# Fitting a nanobody to a charged helical surface

How can a binder cover greasy side chains while also satisfying the acids and bases beside them? Burying hydrocarbon is generally favorable, but taking water from a charge is costly unless a partner replaces it. A largely helical site on 2-desacetyl-2-hydroxyethyl bacteriochlorophyllide A dehydrogenase from Desulforamulus putei poses this problem.

Target sequence: MDVACLVEPLAVCVHAVRKSILKAGDTVAVLGGGPIGLLTAITARYAGASRVFVTEVSESRRDLARSLGFTVIDASQDPEAEILSLTRGNGADVVYEAAGVPATATLATRLVKITGQIVIVGVFKEPAKVDLQAVNFRELSLIGVRVYTPRDYEVAIDMLIKNQEIGRVISHKLPLEQAQEGIELMRGTGHSMKILLQP

Starting nanobody: QVQLQESGGGLVQAGGSLRLSCVASGRSISNWLSVWFRQAPGKERKFVAAIRGDGTLYAESVKGRFTISRDNAKNTVHLQMNSLKPEDTAVYYCHSFDTDSDEEYWGKGTQVTVSS

Folding the sequences together gives this model.
């Protein structure tokens, strides 16, 4: 068991949440229940989100998200209708896209409330279609995030010290290889870990 | 301002032990997050161990062999390194973070070389 292997993936998620407009008490939807999605959900809850929804197509990943205390939504069963029902028709204040696939890129604009924010955390291998009419007409904010800063890395370490049991469950139950590959892709377009961790 | 100074590095045979110290001057770091990183030649700087309050976190490659600790009276963070391996060869850096001001500080590093 090595919760320390989660520091870098968690730092990405800390960066995403710290760049977002999330405020204490907000409702959050996280699209994708893989390592990045669950760590983003944990970070949003840590930052004060009062409700965190996780959408996911895989039953085993939904079971894990549920065991961590999140409200879980089957992404194969009309997730828009379910989230709108749970939010009295408004949607989430912030949506974190954490799967990096076309389906979640399309879904994101349907789940966020008017004037809300979509944060792209997932790494897309190809361009994806986004409903720009929705972005325009609902005054949505759409932001990208990349890797993390030294501050985000330190916050991630502190979080794992305080929450080691959760980190052990995630590191034991989820393969981290795809999350690490995504981080390396982001580094190839920007800063290296060496630069981010030096004075 | 805070200054961090590492000491205790050196050359040691595989299986041996070393104890690194990171002494802080200026202000107390007792409530801070303190971290040891290491950097092998040609490699990225890597996490080794962290301490805040009573909580610790270790990289898997050192768990069970290294122990991070704090001596608040001396404003010092230690890294006890046992059962050293050649792959532990690196420059070890002390890093401390002031959670109240978001300021971070780095030491200049101490060389650890483990011969086979």
């Amino acid at each position: 068991m090595d919760v320390a292997c989660l520091v870098e993936p968690l730092a990405v998620c800390v960066h995403a949440v710290r760049k977002s407009i999330l405020k204490a008490g907000d409702t959050v939807a996280v699209l994708g229940g893989g390592p990045i999605g669950l760590l983003t959900a944990i970070t949003a809850r840590y930052a004060g989100a009062s409700r965190v929804f996780v959408t996911e197509v895989s039953e085993s990943r939904r079971d894990l998200a549920r065991s961590l205390g999140f409200t879980v939504i089957d992404a194969s069963q009309d997730p828009e209708a379910e989230i709108l029902s749970l939010t009295r028709g408004n949607g989430a204040d912030v949506v974190y896209e954490a799967a990096g696939v076309p389906a979640t890129a399309t879904l994101a604009t349907r789940l966020v409330k008017i004037t809300g924010q979509i944060v792209i955390v997932g790494v897309f291998k190809e361009p994806a279609k986004v409903d720009l009419q929705a972005v325009n007409f609902r005054e949505l904010s759409l932001i990208g995030v990349r890797v993390y800063t030294p501050r985000d890395y330190e916050v991630a370490i502190d979080m794992l010290i305080k929450n080691q049991e959760i980190g052990r469950v995630i590191s034991h139950k989820l393969p981290l290889e795809q999350a690490q590959e995504g981080i390396e892709l982001m580094r190839g377009t920007g800063h290296s870990m060496k630069i981010l961790l030096q004075p | 301002q805070v200054q961090l100074q590492e000491s205790g590095g050196g050359l040691v045979q595989a299986g041996g032990s070393l104890r690194l110290s990171c002494v802080a001057s200026g202000r107390s770091i007792s409530n801070w997050l303190s971290v040891w990183f290491r950097q092998a030649p040609g490699k990225e700087r890597k996490f080794v161990a962290a301490i805040r309050g009573d909580g610790t976190l270790y990289a898997e490659s050192v768990k069970g062999r290294f122990t991070i600790s704090r001596d608040n009276a001396k404003n010092t963070v230690h890294l006890q390194m046992n059962s050293l391996k050649p792959e532990d060869t690196a420059v070890y850096y002390c890093h401390s973070f002031d959670t109240d001001s978001d300021e971070e500080y780095w030491g200049k590093g101490t060389q650890v070389t483990v011969s086979s």

All structures and binding effects here are computed, with none measured. Numbering runs sequentially along each chain, not by an antibody scheme. Each mutant is built from and compared with the parent sequence, the best binder so far, which changes only where stated.

## 1. Position 33

Is changing leucine 33 to phenylalanine in the binder's CDR1 loop worthwhile?

Prediction: Probably not; binding is expected to fall sharply. Leu33 rests against target Glu154 and Ile157, whereas the mutant cannot be placed reliably. The ring may be too bulky.

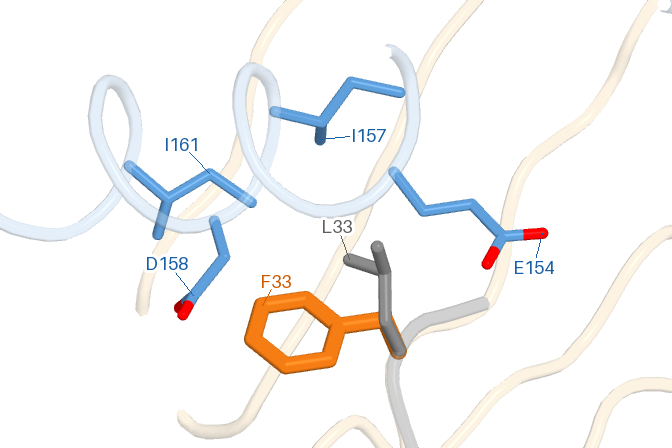
Leucine 33 to phenylalanine near target Glu154 and Ile157, with the old side chain gray, the new orange and target residues blue. The close-ups each come from a single predicted structure, whose polar contacts are dashed; the text follows the consensus of the predictions, so the two can differ.

## 2. Position 97

Imagine changing only phenylalanine 97 to tyrosine, in CDR3. How would affinity compare?

Prediction: Lower than the parent sequence's. Both rings lie against target Arg151 and Glu154, so the contacts do not explain the loss.

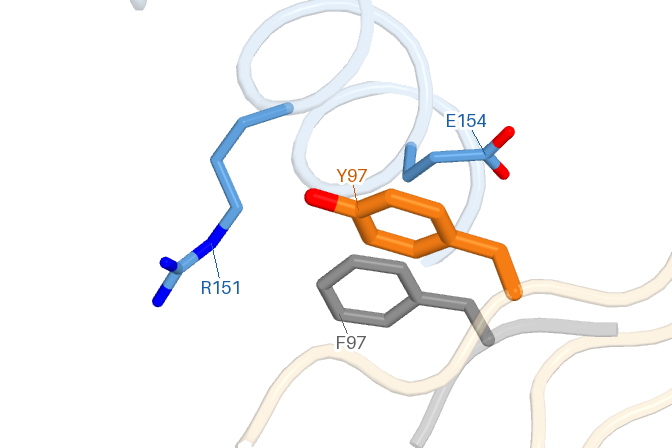
Phenylalanine 97 to tyrosine beside target Arg151 and Glu154.

## 3. Position 59

What does changing alanine 59 to methionine, in CDR2, do to affinity?

Prediction: Affinity increases, and this mutant becomes the parent sequence. Either residue only grazes target Asp2 and Ala4. Binder Arg45 gains contact with target Pro199, but the cause of the improvement is unclear.

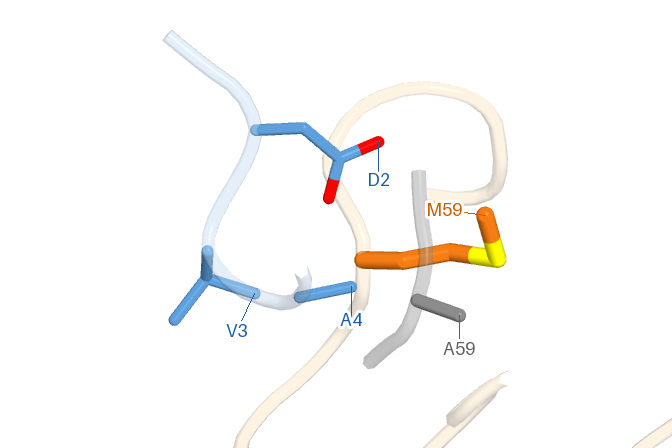
Alanine 59 to methionine near target Asp2, Val3 and Ala4.

## 4. Positions 97 and 99

Does the nanobody bind better with phenylalanine 97 to asparagine and threonine 99 to arginine, both in CDR3?

Prediction: No, worse. Unlike the marginal Thr99, Arg99 makes a backbone hydrogen bond to target Arg151 and a salt bridge with Glu154. However, Asn97 gives up the ring's packing against target Pro150, Arg151 and Glu154, which may outweigh those gains.

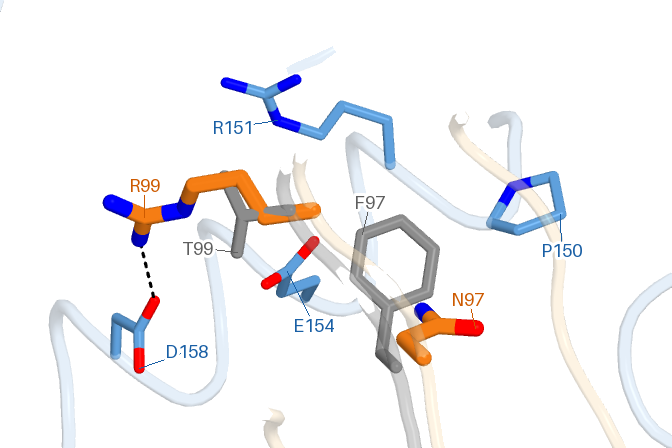
Phenylalanine 97 to asparagine and threonine 99 to arginine near target Pro150, Arg151 and Glu154.

## 5. Position 99

Is threonine 99 to isoleucine a substitution worth making?

Prediction: Probably not; binding is expected to fall. Thr99 brushes target Arg151, while Ile99 finds no lasting partner, and binder Trp106 loses target Pro199. In this parent sequence, the added hydrocarbon apparently goes unused.

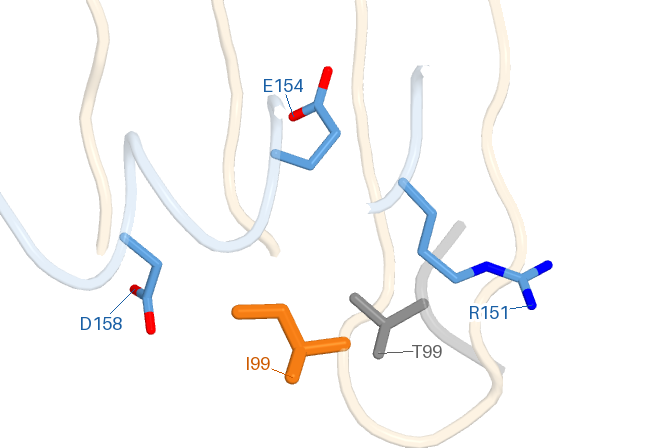
Threonine 99 to isoleucine with target Arg151, Glu154 and Asp158.

## 6. Position 102

Suppose the only difference is aspartate 102 to glycine, in CDR3. Where would affinity stand?

Prediction: Below the parent sequence's. Asp102 lies against target Arg151 and forms a salt bridge with it; glycine hardly reaches it. Losing that pairing plausibly hurts, though contacts also shift elsewhere.

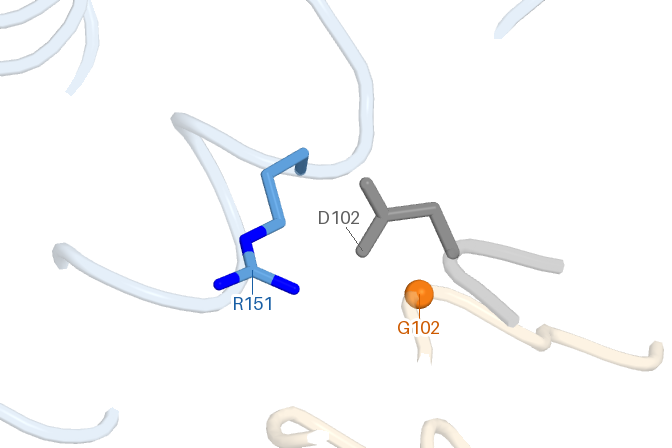
Aspartate 102 to glycine beside target Arg151.

## 7. Position 104

How does glutamate 104 to arginine, in CDR3, affect affinity?

Prediction: Affinity rises, and the substitution is carried forward. Glu104 touches target Pro150. Arg104 keeps that contact and adds packing and a salt bridge with target Glu154. Offering this acid an opposite charge probably helps, even though binder Glu44 loses its bridge to target Arg187.

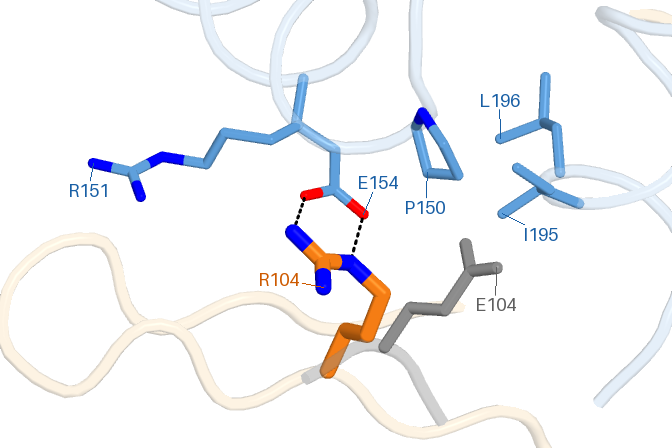
Glutamate 104 to arginine near target Pro150, Arg151 and Glu154.

## 8. Position 56

Is binding better with threonine 56 to asparagine, in CDR2?

Prediction: No, about the same, so Thr56 stays. Both residues make a backbone hydrogen bond to target Gln164, which may explain why the side chain matters little.

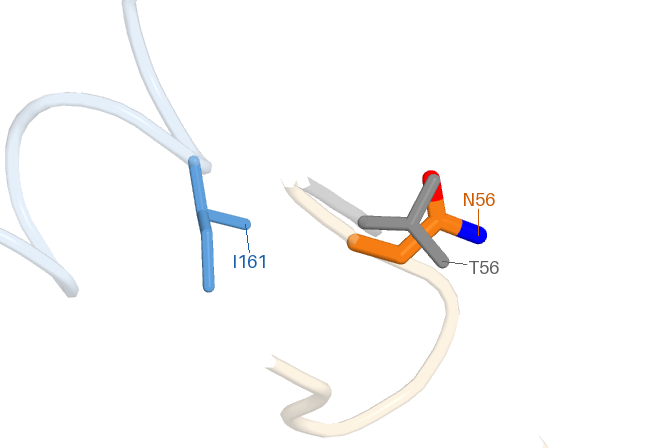
Threonine 56 to asparagine near target Ile161.

## 9. Positions 97 and 99

Would it pay to combine phenylalanine 97 to glycine with threonine 99 to isoleucine?

Prediction: Probably, yes. A gain in binding is expected, and both enter the parent sequence. Gly97 surrenders the ring's packing on target Arg151 and Glu154. Ile99, however, now settles against target Glu154 and Asp158 and makes a backbone hydrogen bond to Arg151.

Isoleucine alone is unfavorable in mutant 5, so its effect appears to depend on its neighbor. Removing the ring may let the loop move into place.

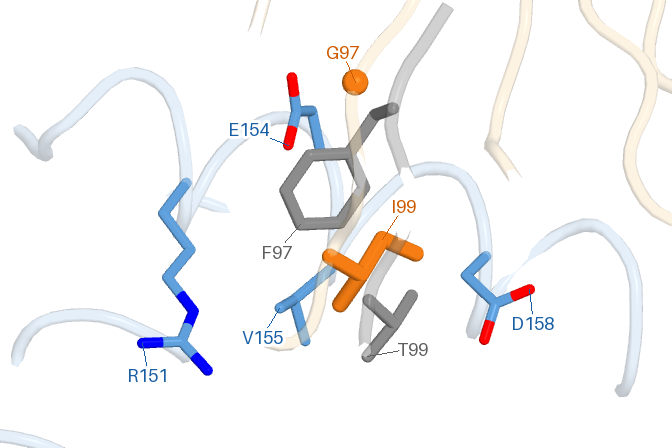
Phenylalanine 97 to glycine and threonine 99 to isoleucine near target Arg151, Glu154 and Asp158.

## 10. Positions 57 and 99

Picture leucine 57 to phenylalanine, in CDR2, alongside isoleucine 99 to valine. How would affinity compare?

Prediction: Far lower, with no dependable bound arrangement. In the parent sequence, Leu57 meets target Leu160 and Gln164, while Ile99 covers target Glu154 and Asp158. Crowding at 57 or lost reach at 99 could be responsible.

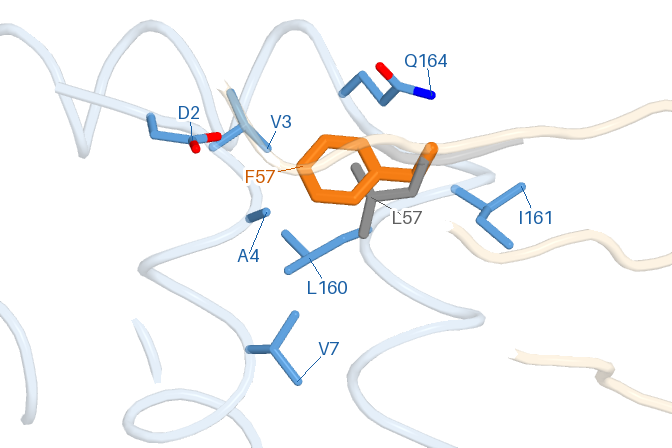
Leucine 57 to phenylalanine, overlaid on the earlier design's pose, near target Val3, Leu160 and Gln164.

## 11. Positions 35 and 100

What is the effect of valine 35 to tyrosine in CDR1 plus aspartate 100 to serine in CDR3?

Prediction: No discernible change in affinity, so neither is kept. Val35 skims target Ile157, whereas Tyr35 presses against both Tyr153 and Ile157. Binder Ser100 preserves the backbone hydrogen bond to target Arg151. Extra contact need not improve predicted binding.

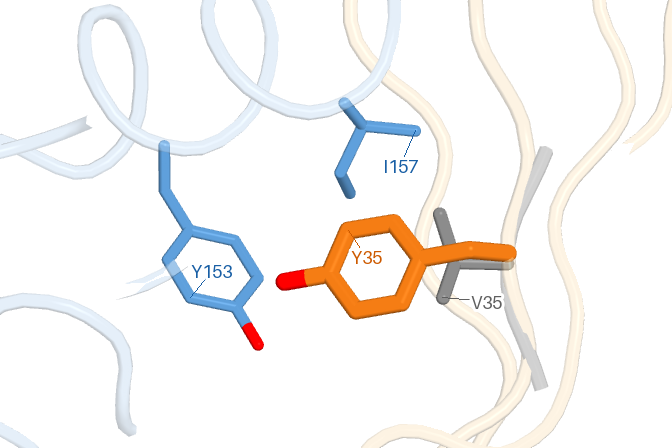
Valine 35 to tyrosine beside target Tyr153 and Ile157.

## 12. Position 100

Does aspartate 100 to glutamate make the nanobody bind better?

Prediction: No, about the same. The longer acid retains both the charge and the backbone hydrogen bond to target Arg151.

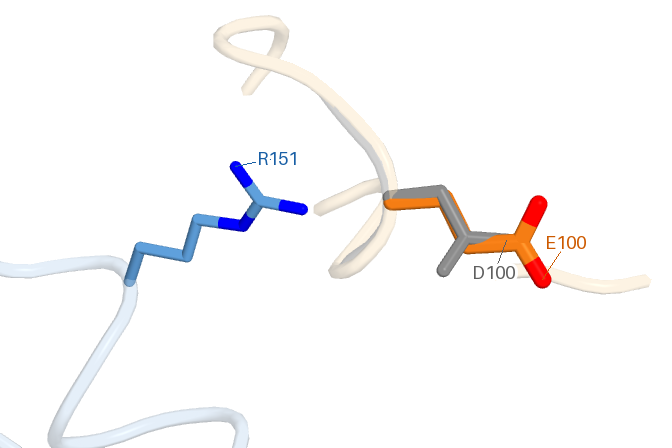
Aspartate 100 to glutamate beside target Arg151.

## 13. Position 104

Is it worth returning arginine 104 to glutamate?

Prediction: Probably not; a large drop in binding is expected. Arg104 lies against target Arg151 and Glu154, forming a salt bridge with the latter. Glutamate loses these contacts and puts acid beside acid, supporting the charge argument from mutant 7.

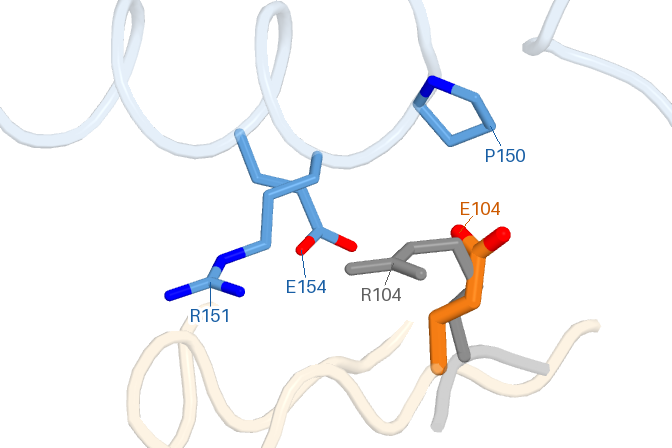
Arginine 104 to glutamate near target Pro150, Arg151 and Glu154.

## 14. Positions 52 and 104

Imagine arginine 52 to tyrosine, in CDR2, together with arginine 104 to glutamine. Where would affinity stand?

Prediction: Far below the parent sequence's. Tyr52 still touches target Asp158 but cannot form arginine's salt bridge. Gln104 rests on target Pro150, without the bridge to Glu154. Losing both charge pairs probably matters, though their shares cannot be separated.

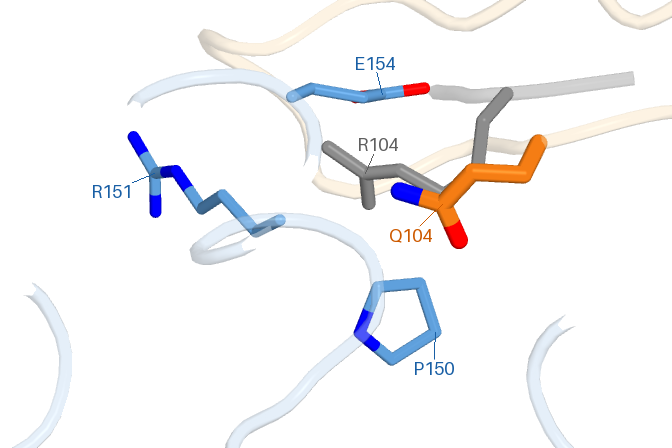
Arginine 104 to glutamine near target Pro150, Arg151 and Glu154.

## 15. Position 52

What does arginine 52 to aspartate do to affinity?

Prediction: Affinity decreases. Arg52 pairs with target Asp158 despite sitting near the target's positive Lys162. Aspartate replaces that salt bridge with neighboring negative charges, suggesting that Asp158 is the more important charge to match.

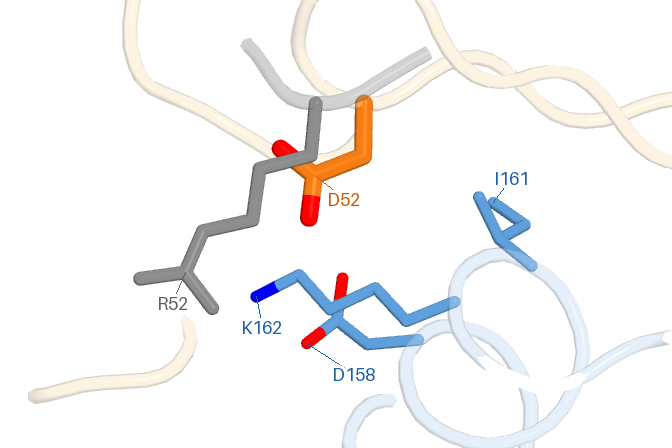
Arginine 52 to aspartate near target Asp158, Ile161 and Lys162.

## 16. Positions 52 and 101

Is binding better with arginine 52 to serine and, in CDR3, serine 101 to proline?

Prediction: No, worse. Ser52 offers target Asp158 a hydrogen bond in place of packing and a salt bridge. Pro101 loses serine's faint contact with target Arg151, and binder Ile99 slips off target Asp158. Either substitution could contribute.

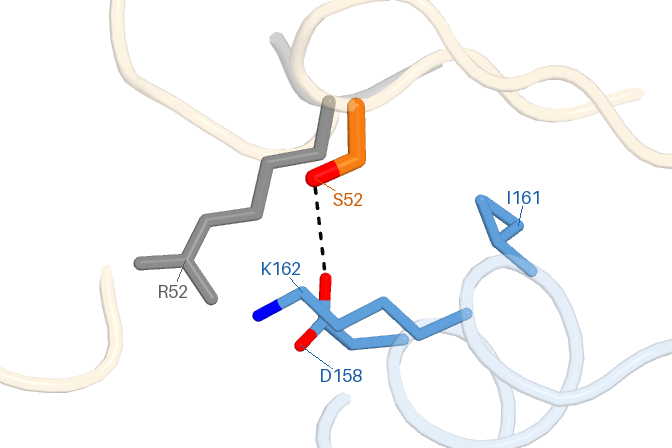
Arginine 52 to serine near target Asp158, Ile161 and Lys162.

## 17. Position 33

Would leucine 33 to lysine be worthwhile?

Prediction: Probably not; binding is expected to fall steeply. Leucine's fit against target Glu154 and Ile157 gives way to an uncertain placement. Despite nearby acids, burying a charge beside Ile157 may be too costly.

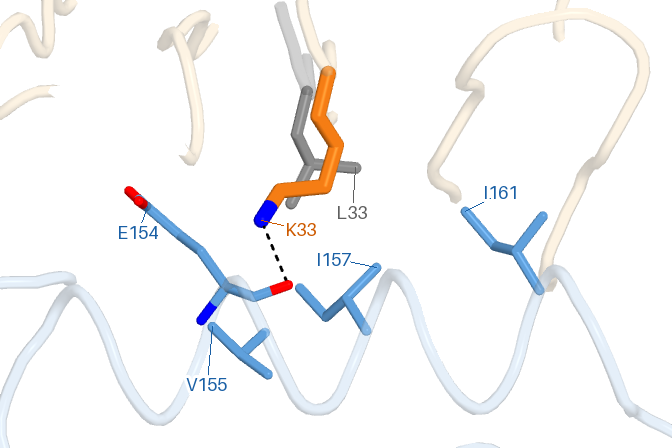
Leucine 33 to lysine near target Glu154, Ile157 and Ile161.

## 18. Positions 97 and 100

Consider glycine 97 to alanine with aspartate 100 to arginine. How would affinity compare?

Prediction: Higher, and both substitutions are kept. Ala97 nestles against target Glu154, which glycine only brushes, while Arg100 retains the backbone hydrogen bond to target Arg151. Binder Ile99 also reaches target Val155. The added methyl may fill a small gap, but neither substitution is tested alone.

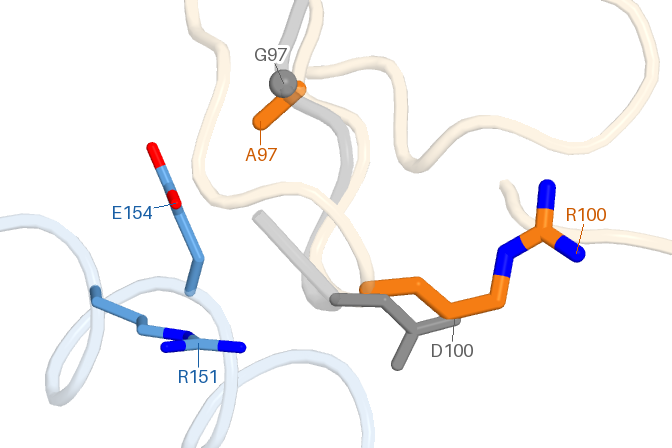
Glycine 97 to alanine and aspartate 100 to arginine beside target Arg151 and Glu154.

## What this target wants

Mutant 18 is the best design overall: QVQLQESGGGLVQAGGSLRLSCVASGRSISNWLSVWFRQAPGKERKFVAAIRGDGTLYMESVKGRFTISRDNAKNTVHLQMNSLKPEDTAVYYCHSADIRSDERYWGKGTQVTVSS

It differs from the start by Met59, Ala97, Ile99, Arg100 and Arg104. Its predicted binding is far better, and its interface is modelled with confidence.

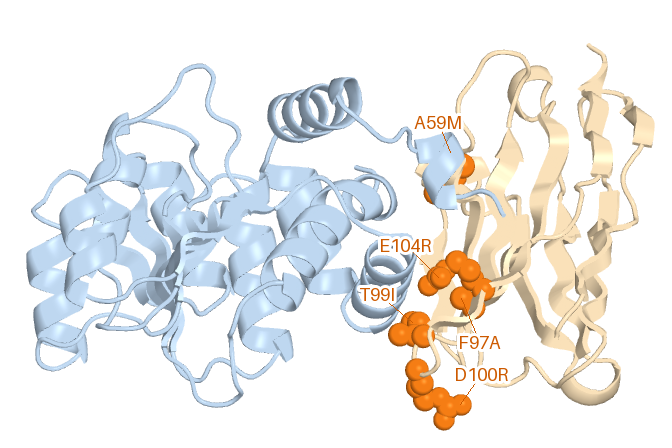
The final complex, with the target pale blue, the binder pale orange and side chains that differ from the start as orange spheres.

The predictions favor arginines at binder positions 52 and 104, paired with target Asp158 and Glu154 respectively, and aspartate over glycine at 102, beside target Arg151. They favor leucine at 33, against target Ile157, and a small residue at 97 combined with isoleucine at 99. Methionine at 59 helps for unclear reasons, while 56 and 100, which bond through the backbone, tolerate the substitutions tried. The binder's framework aromatics Phe37, Phe47 and Trp106 supply further packing, though none is varied.

The predictions argue against acids at 52 or 104, phenylalanine or lysine at 33, and tyrosine at 97. They also disfavor pairing Ile99 with Phe97, or Phe57 with Val99, in the binder.